Side-chain replacements in a minibinder against costars

The target was the protein costars from Dictyostelium discoideum.

Target sequence: MDVDHEVKELVKFIKKLGTKGADGKYSVKYGVLFNDDDVANFFEALVGTLKAAKKRGIITFQGEILLQRVHDNVDVILLKDE

Starting minibinder sequence: MNKKELEEFLIKEMELRLFDIAIIVEKAVKAKYGKDLHESREARKDHQNILADIHLEEDKEIIDFVKEVYQ

Structure prediction before any mutation:
Amino acid sequence: MDVDHEVKELVKFIKKLGTKGADGKYSVKYGVLFNDDDVANFFEALVGTLKAAKKRGIITFQGEILLQRVHDNVDVILLKDE
Amino acid sequence: MNKKELEEFLIKEMELRLFDIAIIVEKAVKAKYGKDLHESREARKDHQNILADIHLEEDKEIIDFVKEVYQ
Repeated sequence: MDVDHEVKELVKFIKKLGTKGADGKYSVKYGVLFNDDDVANFFEALVGTLKAAKKRGIITFQGEILLQRVHDNVDVILLKDE
Repeated sequence: MNKKELEEFLIKEMELRLFDIAIIVEKAVKAKYGKDLHESREARKDHQNILADIHLEEDKEIIDFVKEVYQ
């Protein structure tokens, strides 16, 4: 599965599972993404998809890697709706 | 570099290191489950749990040590 397709689907999951803040940007906790059954079945390596999306400026989150339990409450913020 | 900047630098470097460790752990998890990560949610969960344990225990020890040296 190519990274471009995975990033587009990631954007859809963030909008589905997250909430739109007062600034107009969707945000979702990493733990919510990781524990969602559809997300788990779609992504071969969610952490890699998140890193790629951050590098492309499509999302942001604090830190370099997101891990269950450690980063469950870290916000994944949608910067570009593409 | 002040103490806060040093901590942030070390955390970033240790988090970047975890991507390399993830490759090694993936091989061990594959051997345990007989499947690639994309074939098993349990394997993916185990993979993340192992990385989380490493981060929480080993990376924390390194950071605490540096804080004591530079206090």

Every structure and binding outcome here came from computation rather than measurement.

The first candidate carried Q48N, and its predicted outcome was a loss of affinity relative to the template, the best design so far, which was then the starting sequence. The replacement shortened an amide side chain in binder helix 2. Neither design could be placed reliably on the target, so no contact explained the loss.

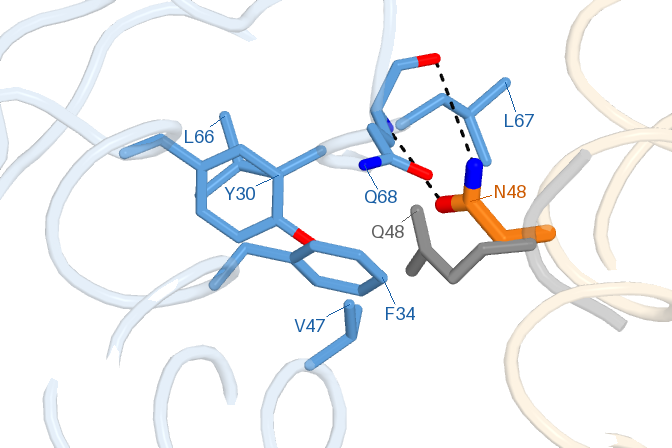
Q48N is shown near target Tyr30, Phe34 and Gln68, with the old side chain gray, the new one orange and target residues blue. Throughout, dashed lines are the polar contacts of just the one model drawn; only those that persist from model to model count as bonds in the text.

L18Q appeared detrimental to predicted binding. It exchanged a hydrophobic side chain in helix 1 for a polar one. The binding geometry remained uncertain, leaving the cause unknown, and the template kept Leu18.

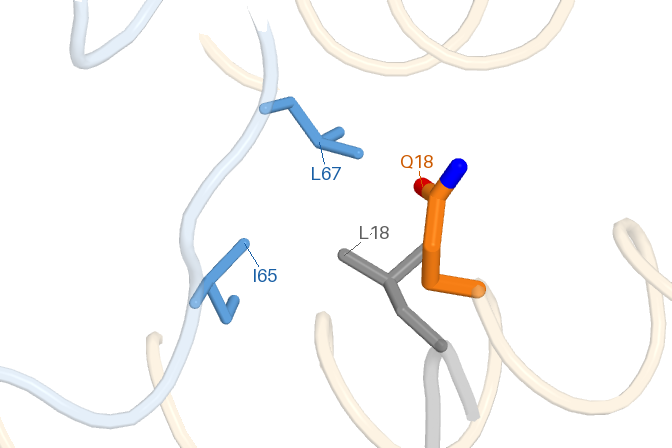
L18Q is shown near target Ile65 and Leu67.

With E15K/R44S/A52M/D53H built into the binder, the target was expected to find it a looser partner. The set reversed a charge in helix 1, while helix 2 lost two charged residues and gained a methionine. No dependable complex emerged to show which mattered, and all four were dropped.

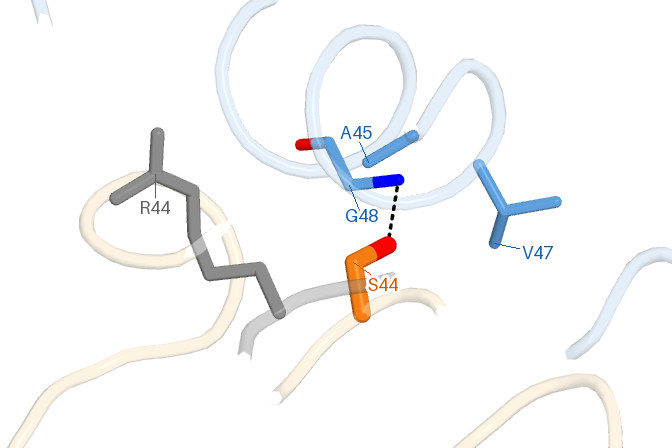
R44S is shown near target Ala45, Val47 and Gly48, with the old binder laid onto the new pose.

H38Y/R41K/A52E weakened predicted binding. These helix 2 replacements enlarged a ring, swapped one basic side chain for another and added an acid. Again there were no trustworthy contacts to interpret, and the template stood.

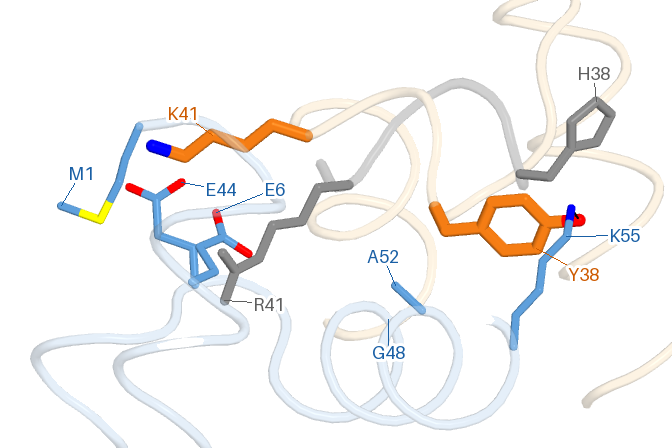
R41K and H38Y are shown near target Glu6, Glu44 and Lys55, with the old binder laid onto the new pose.

Modelled binding by the L51F variant trailed that of the template. An aromatic ring at this helix 2 position left the binder's placement as unresolved as before, so Leu51 stayed.

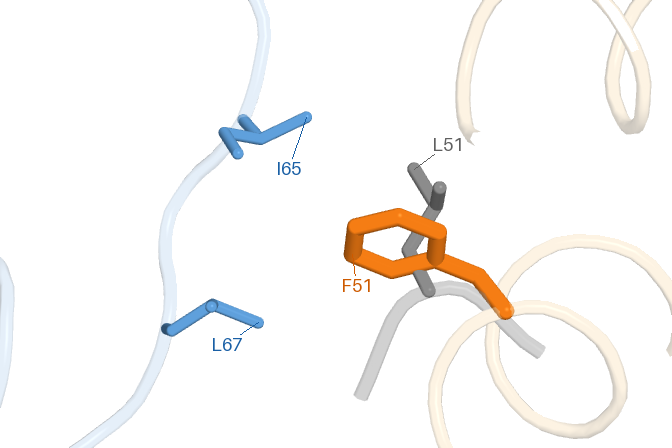
L51F is shown near target Ile65 and Leu67, with the old binder laid onto the new pose.

For F19V, the predicted outcome was a large gain of affinity. The binder now took a well-defined position, with its Val19, in helix 1, resting against target Lys51 and Ile65. Because the replacement came alone, the gain belonged to it. Phenylalanine had probably been too bulky to let the helix settle, whereas valine offered a compact hydrophobic surface. This candidate became the template.

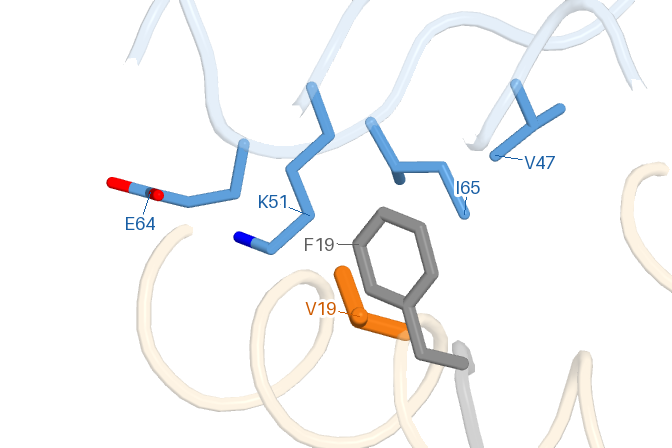
F19V is shown near target Val47, Lys51, Glu64 and Ile65.

E15Y/Q48F/A52H/H55N appeared severely detrimental to computed binding, and the defined complex was lost. In the template, Glu15 of helix 1 had hydrogen-bonded to target His71 and the backbone of target Glu64. Binder Gln48 had lain against target Phe34, Leu67 and Gln68, with hydrogen bonds to Tyr30 and the Gln68 backbone that a phenylalanine side chain could not make. Further along helix 2, Ala52 had only grazed the target, while His55 had met target Leu67 and Val70. Lost hydrogen bonds were a plausible cause, although no replacement was isolated. None was kept.

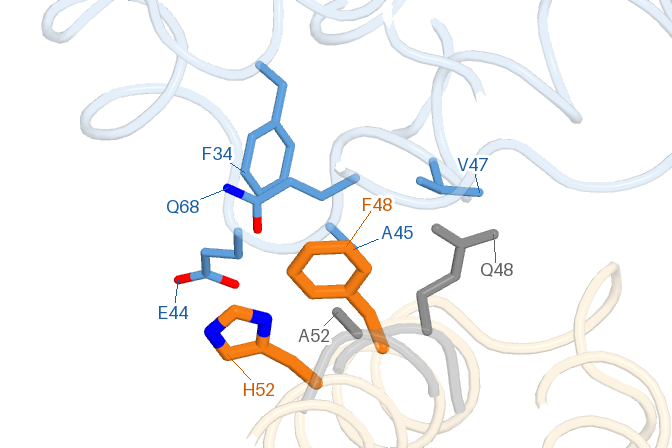
Q48F and A52H are shown near target Phe34, Glu44 and Gln68, with the old binder laid onto the new pose.

Given I23N/N49D/H55Y, the binder was predicted to be a far looser partner. Its Ile23, in helix 1, had made no lasting contact, its Asn49, in helix 2, had hydrogen-bonded to target Gln68 and Arg69, and its His55 had touched the same target loop. The candidate had no reliable placement from which to assign blame, and it was discarded.

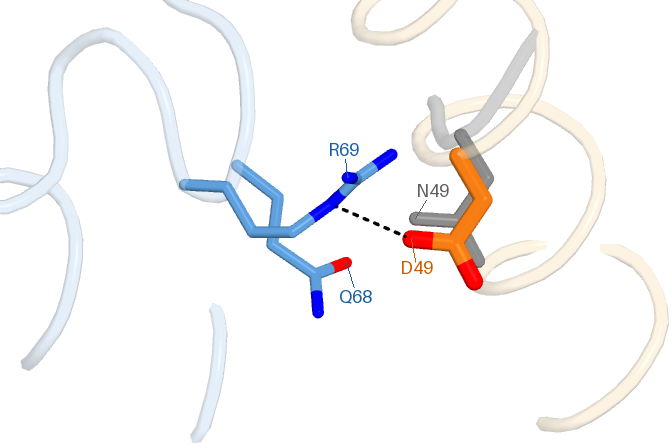
N49D is shown near target Gln68 and Arg69.

V19I/N49W/L51S/H55T greatly weakened predicted binding and left no credible complex. Isoleucine added bulk at binder position 19, tryptophan removed the amide of Asn49, and serine and threonine offered less surface where Leu51 and His55 had met target Leu67. Crowding, lost hydrogen bonds or thinner packing could each have contributed. The template was unchanged.

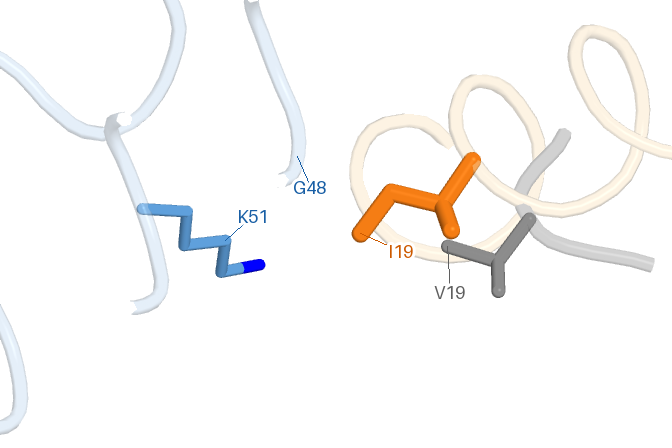
V19I is shown near target Gly48 and Lys51, with the old binder laid onto the new pose.

Computed binding by the L16M/I23D/Q48N/H55Y variant fell far behind that of the template, and its placement became uncertain. The set altered binder Leu16, which had leaned on target Glu64 from helix 1, put a charge at position 23 and enlarged the ring at 55. Binder Asn48 may also have been too short to reach the hydrogen-bond partners of glutamine, a reading compatible with the earlier loss from Q48N alone. Nothing was carried forward.

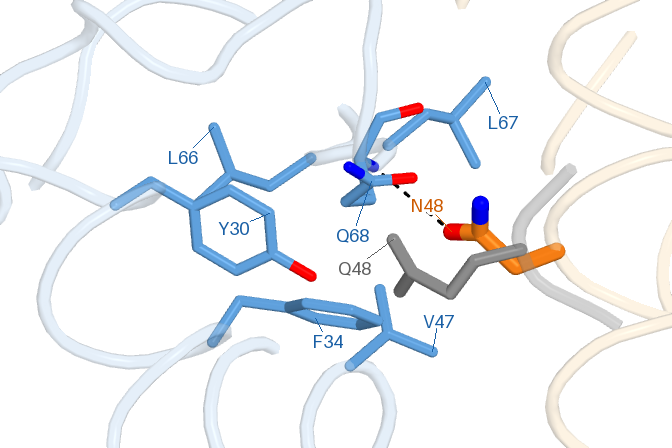
Q48N is shown near target Tyr30, Phe34, Leu67 and Gln68.

For V29I/L37I/R41K, the prediction was a large loss of affinity. Binder Val29, in helix 1, had no steady partner, and Leu37, in helix 2, had merely brushed target Glu44. Binder Arg41, however, had formed a salt bridge with target Asp37 and a hydrogen bond to the backbone of target Asn35. Lysine might have served both less well than arginine's broad guanidinium group, but the candidate gave no dependable structure to check this against. The template stayed.

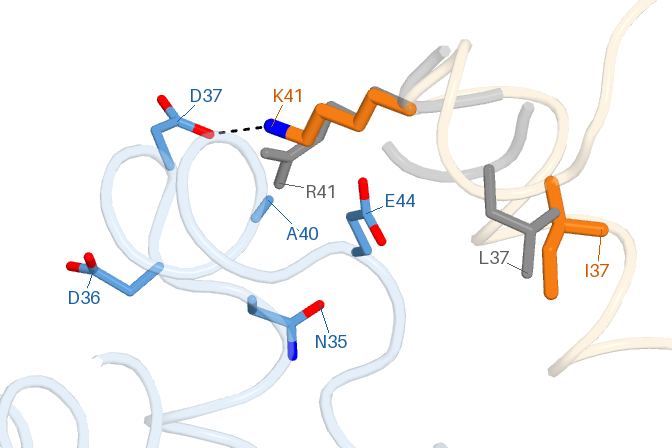
R41K and L37I are shown near target Asn35, Asp37 and Glu44.

V19A/L37F/H47A/H55Y appeared strongly beneficial to predicted binding. Binder Ala19 kept valine's contact with target Ile65 but left Lys51. Binder Phe37 lay against target Asp37 and Asn41, and binder Tyr55 reached target Ile65 and His71 as well as Leu67 and Val70. Position 47, in helix 2, had no steady target contact before or after.

Elsewhere, binder Asp20 gained a salt bridge with target Lys51, and binder Ala22 and Ile23 met target Val47, while the Glu15 bond to target His71 and the His38 contact with target Glu44 disappeared. A smaller residue at 19 may have let helix 1 sit closer while the new rings covered more surface, but the credit belonged to the set, especially as Tyr55 had also featured in two large losses. All four replacements entered the template.

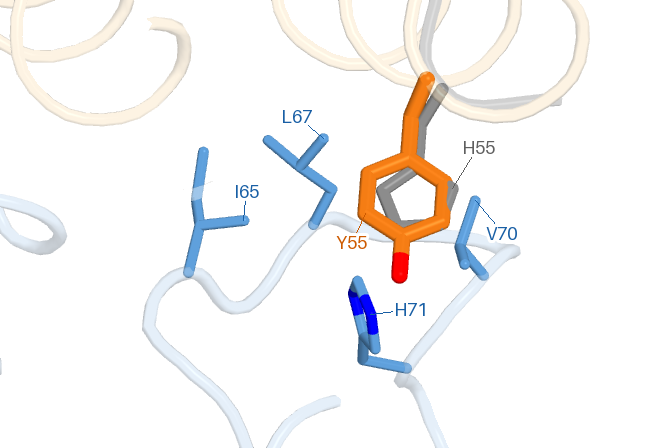
H55Y is shown near target Ile65, Leu67, Val70 and His71.

With A22M/S40Y/N49D added, the target was expected to find the binder a slightly tighter partner. In helix 1, the longer Met22 kept contact with target Val47 and reached Leu67. In helix 2, Tyr40 met target Ala40, where serine had no steady partner. Binder Asp49 retained a backbone hydrogen bond to target Arg69 and paired with its positive charge, though it no longer bonded to Gln68. Binder Leu18 and Lys30 lost their packing against target Ile65 and Glu44, respectively, perhaps offsetting some of the gain. This candidate became the template.

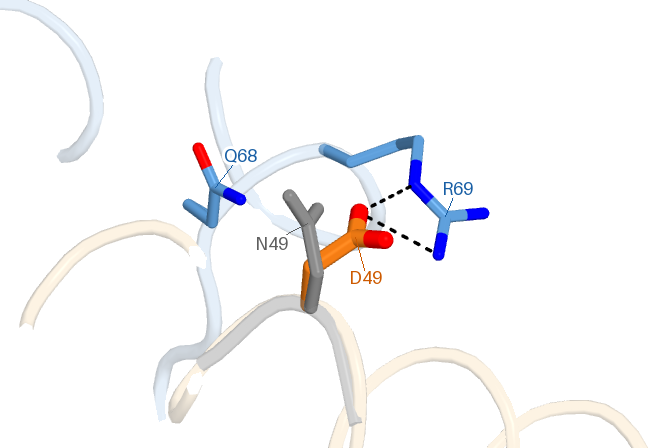
N49D is shown beside target Gln68 and Arg69.

K45T/D49I/A52L sharply weakened modelled binding, leaving no well-defined complex. All three sites in helix 2 had faced the target loop around Gln68. Binder Lys45 had rested on target Phe34 and made a backbone hydrogen bond to Gln68, binder Asp49 had paired with target Arg69, and binder Ala52 had skimmed target Leu67 through Val70. Isoleucine could not replace the salt bridge, and leucine may have crowded the loop. The set was rejected.

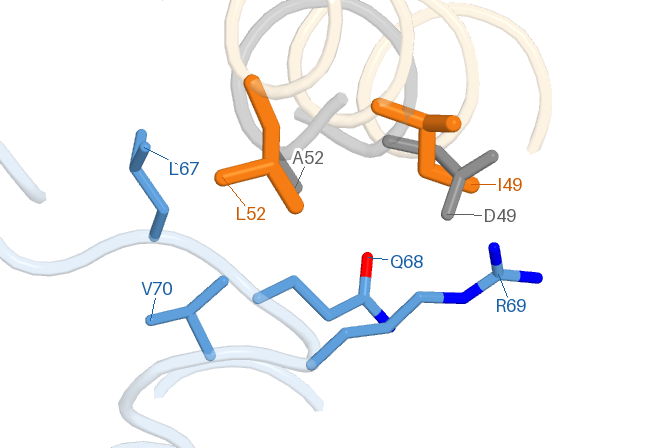
A52L and D49I are shown near target Leu67, Gln68, Arg69 and Val70.

Predicted binding by the I23N/R41K/E57K/E68I variant resembled that of the template, which was retained. Binder Asn23 only brushed target Ala45, Val47 and Gly48, where isoleucine had packed against the latter two. Binder Lys41 preserved the salt bridge to target Asp37, and helix 2 positions 57 and 68 made no lasting contact either way. Binder Lys30 gained contacts with target Phe43 and Glu44, while binder Lys45 lost its contacts and Asp49 its backbone hydrogen bond. I23N and R41K had both appeared in sets that fared much worse, suggesting that those losses depended on the template or the accompanying replacements.

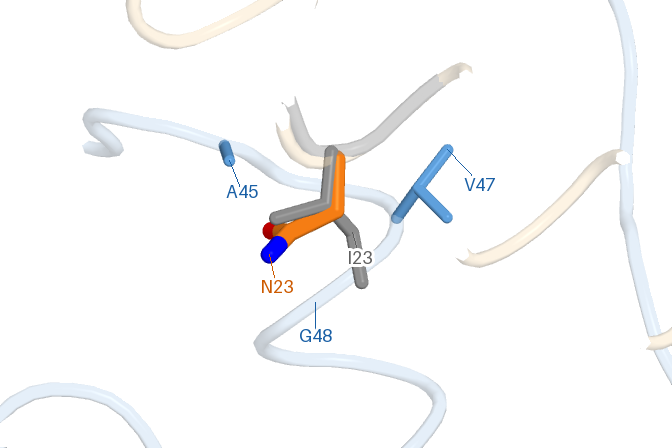
I23N is shown near target Ala45, Val47 and Gly48.

The best design overall carried F19A/A22M/L37F/S40Y/H47A/N49D/H55Y relative to the start and was predicted to bind far better, through a confidently modelled interface.

Final sequence: MNKKELEEFLIKEMELRLADIMIIVEKAVKAKYGKDFHEYREARKDAQDILADIYLEEDKEIIDFVKEVYQ

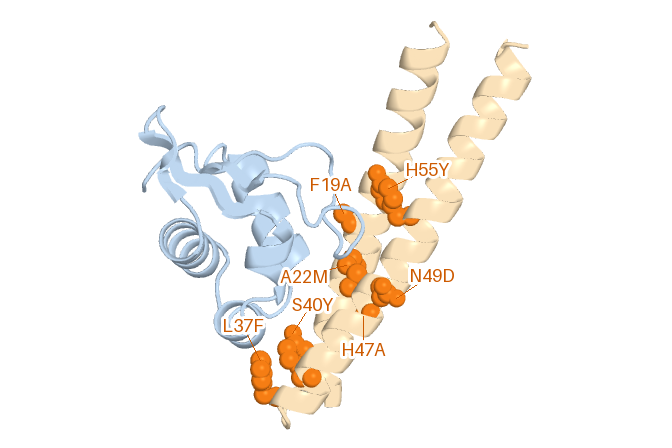
The final complex is shown with the target pale blue, the binder pale orange and the side chains that differ from the start as orange spheres.

In binder helix 1, the predictions favored a small side chain at position 19, beside target Ile65, the only site where a gain was isolated. Around it, the best design placed hydrophobic Met22 and Ile23 on target Val47 and acidic Asp20 against target Lys51. Its Glu15 hydrogen-bonded to the target backbone at Glu64, and its Glu26 did so at Leu46 and Val47.

In binder helix 2, they favored glutamine at 48 for target Tyr30 and Gln68, leucine at 51 and tyrosine at 55 for the hydrophobic patch around target Leu67, and aromatic rings at 37 and 40 near target Ala40. Charges were complementary, with a basic residue at 41 for target Asp37 and acids at 49 and 53 for target Arg69. The predictions argued against phenylalanine at binder positions 19 or 51, glutamine at 18 and asparagine at 48, each compared singly in the starting background. With less certainty, since those replacements came in sets, they also disfavored large hydrophobic residues at 48 or 49 and side chains larger than alanine at 52.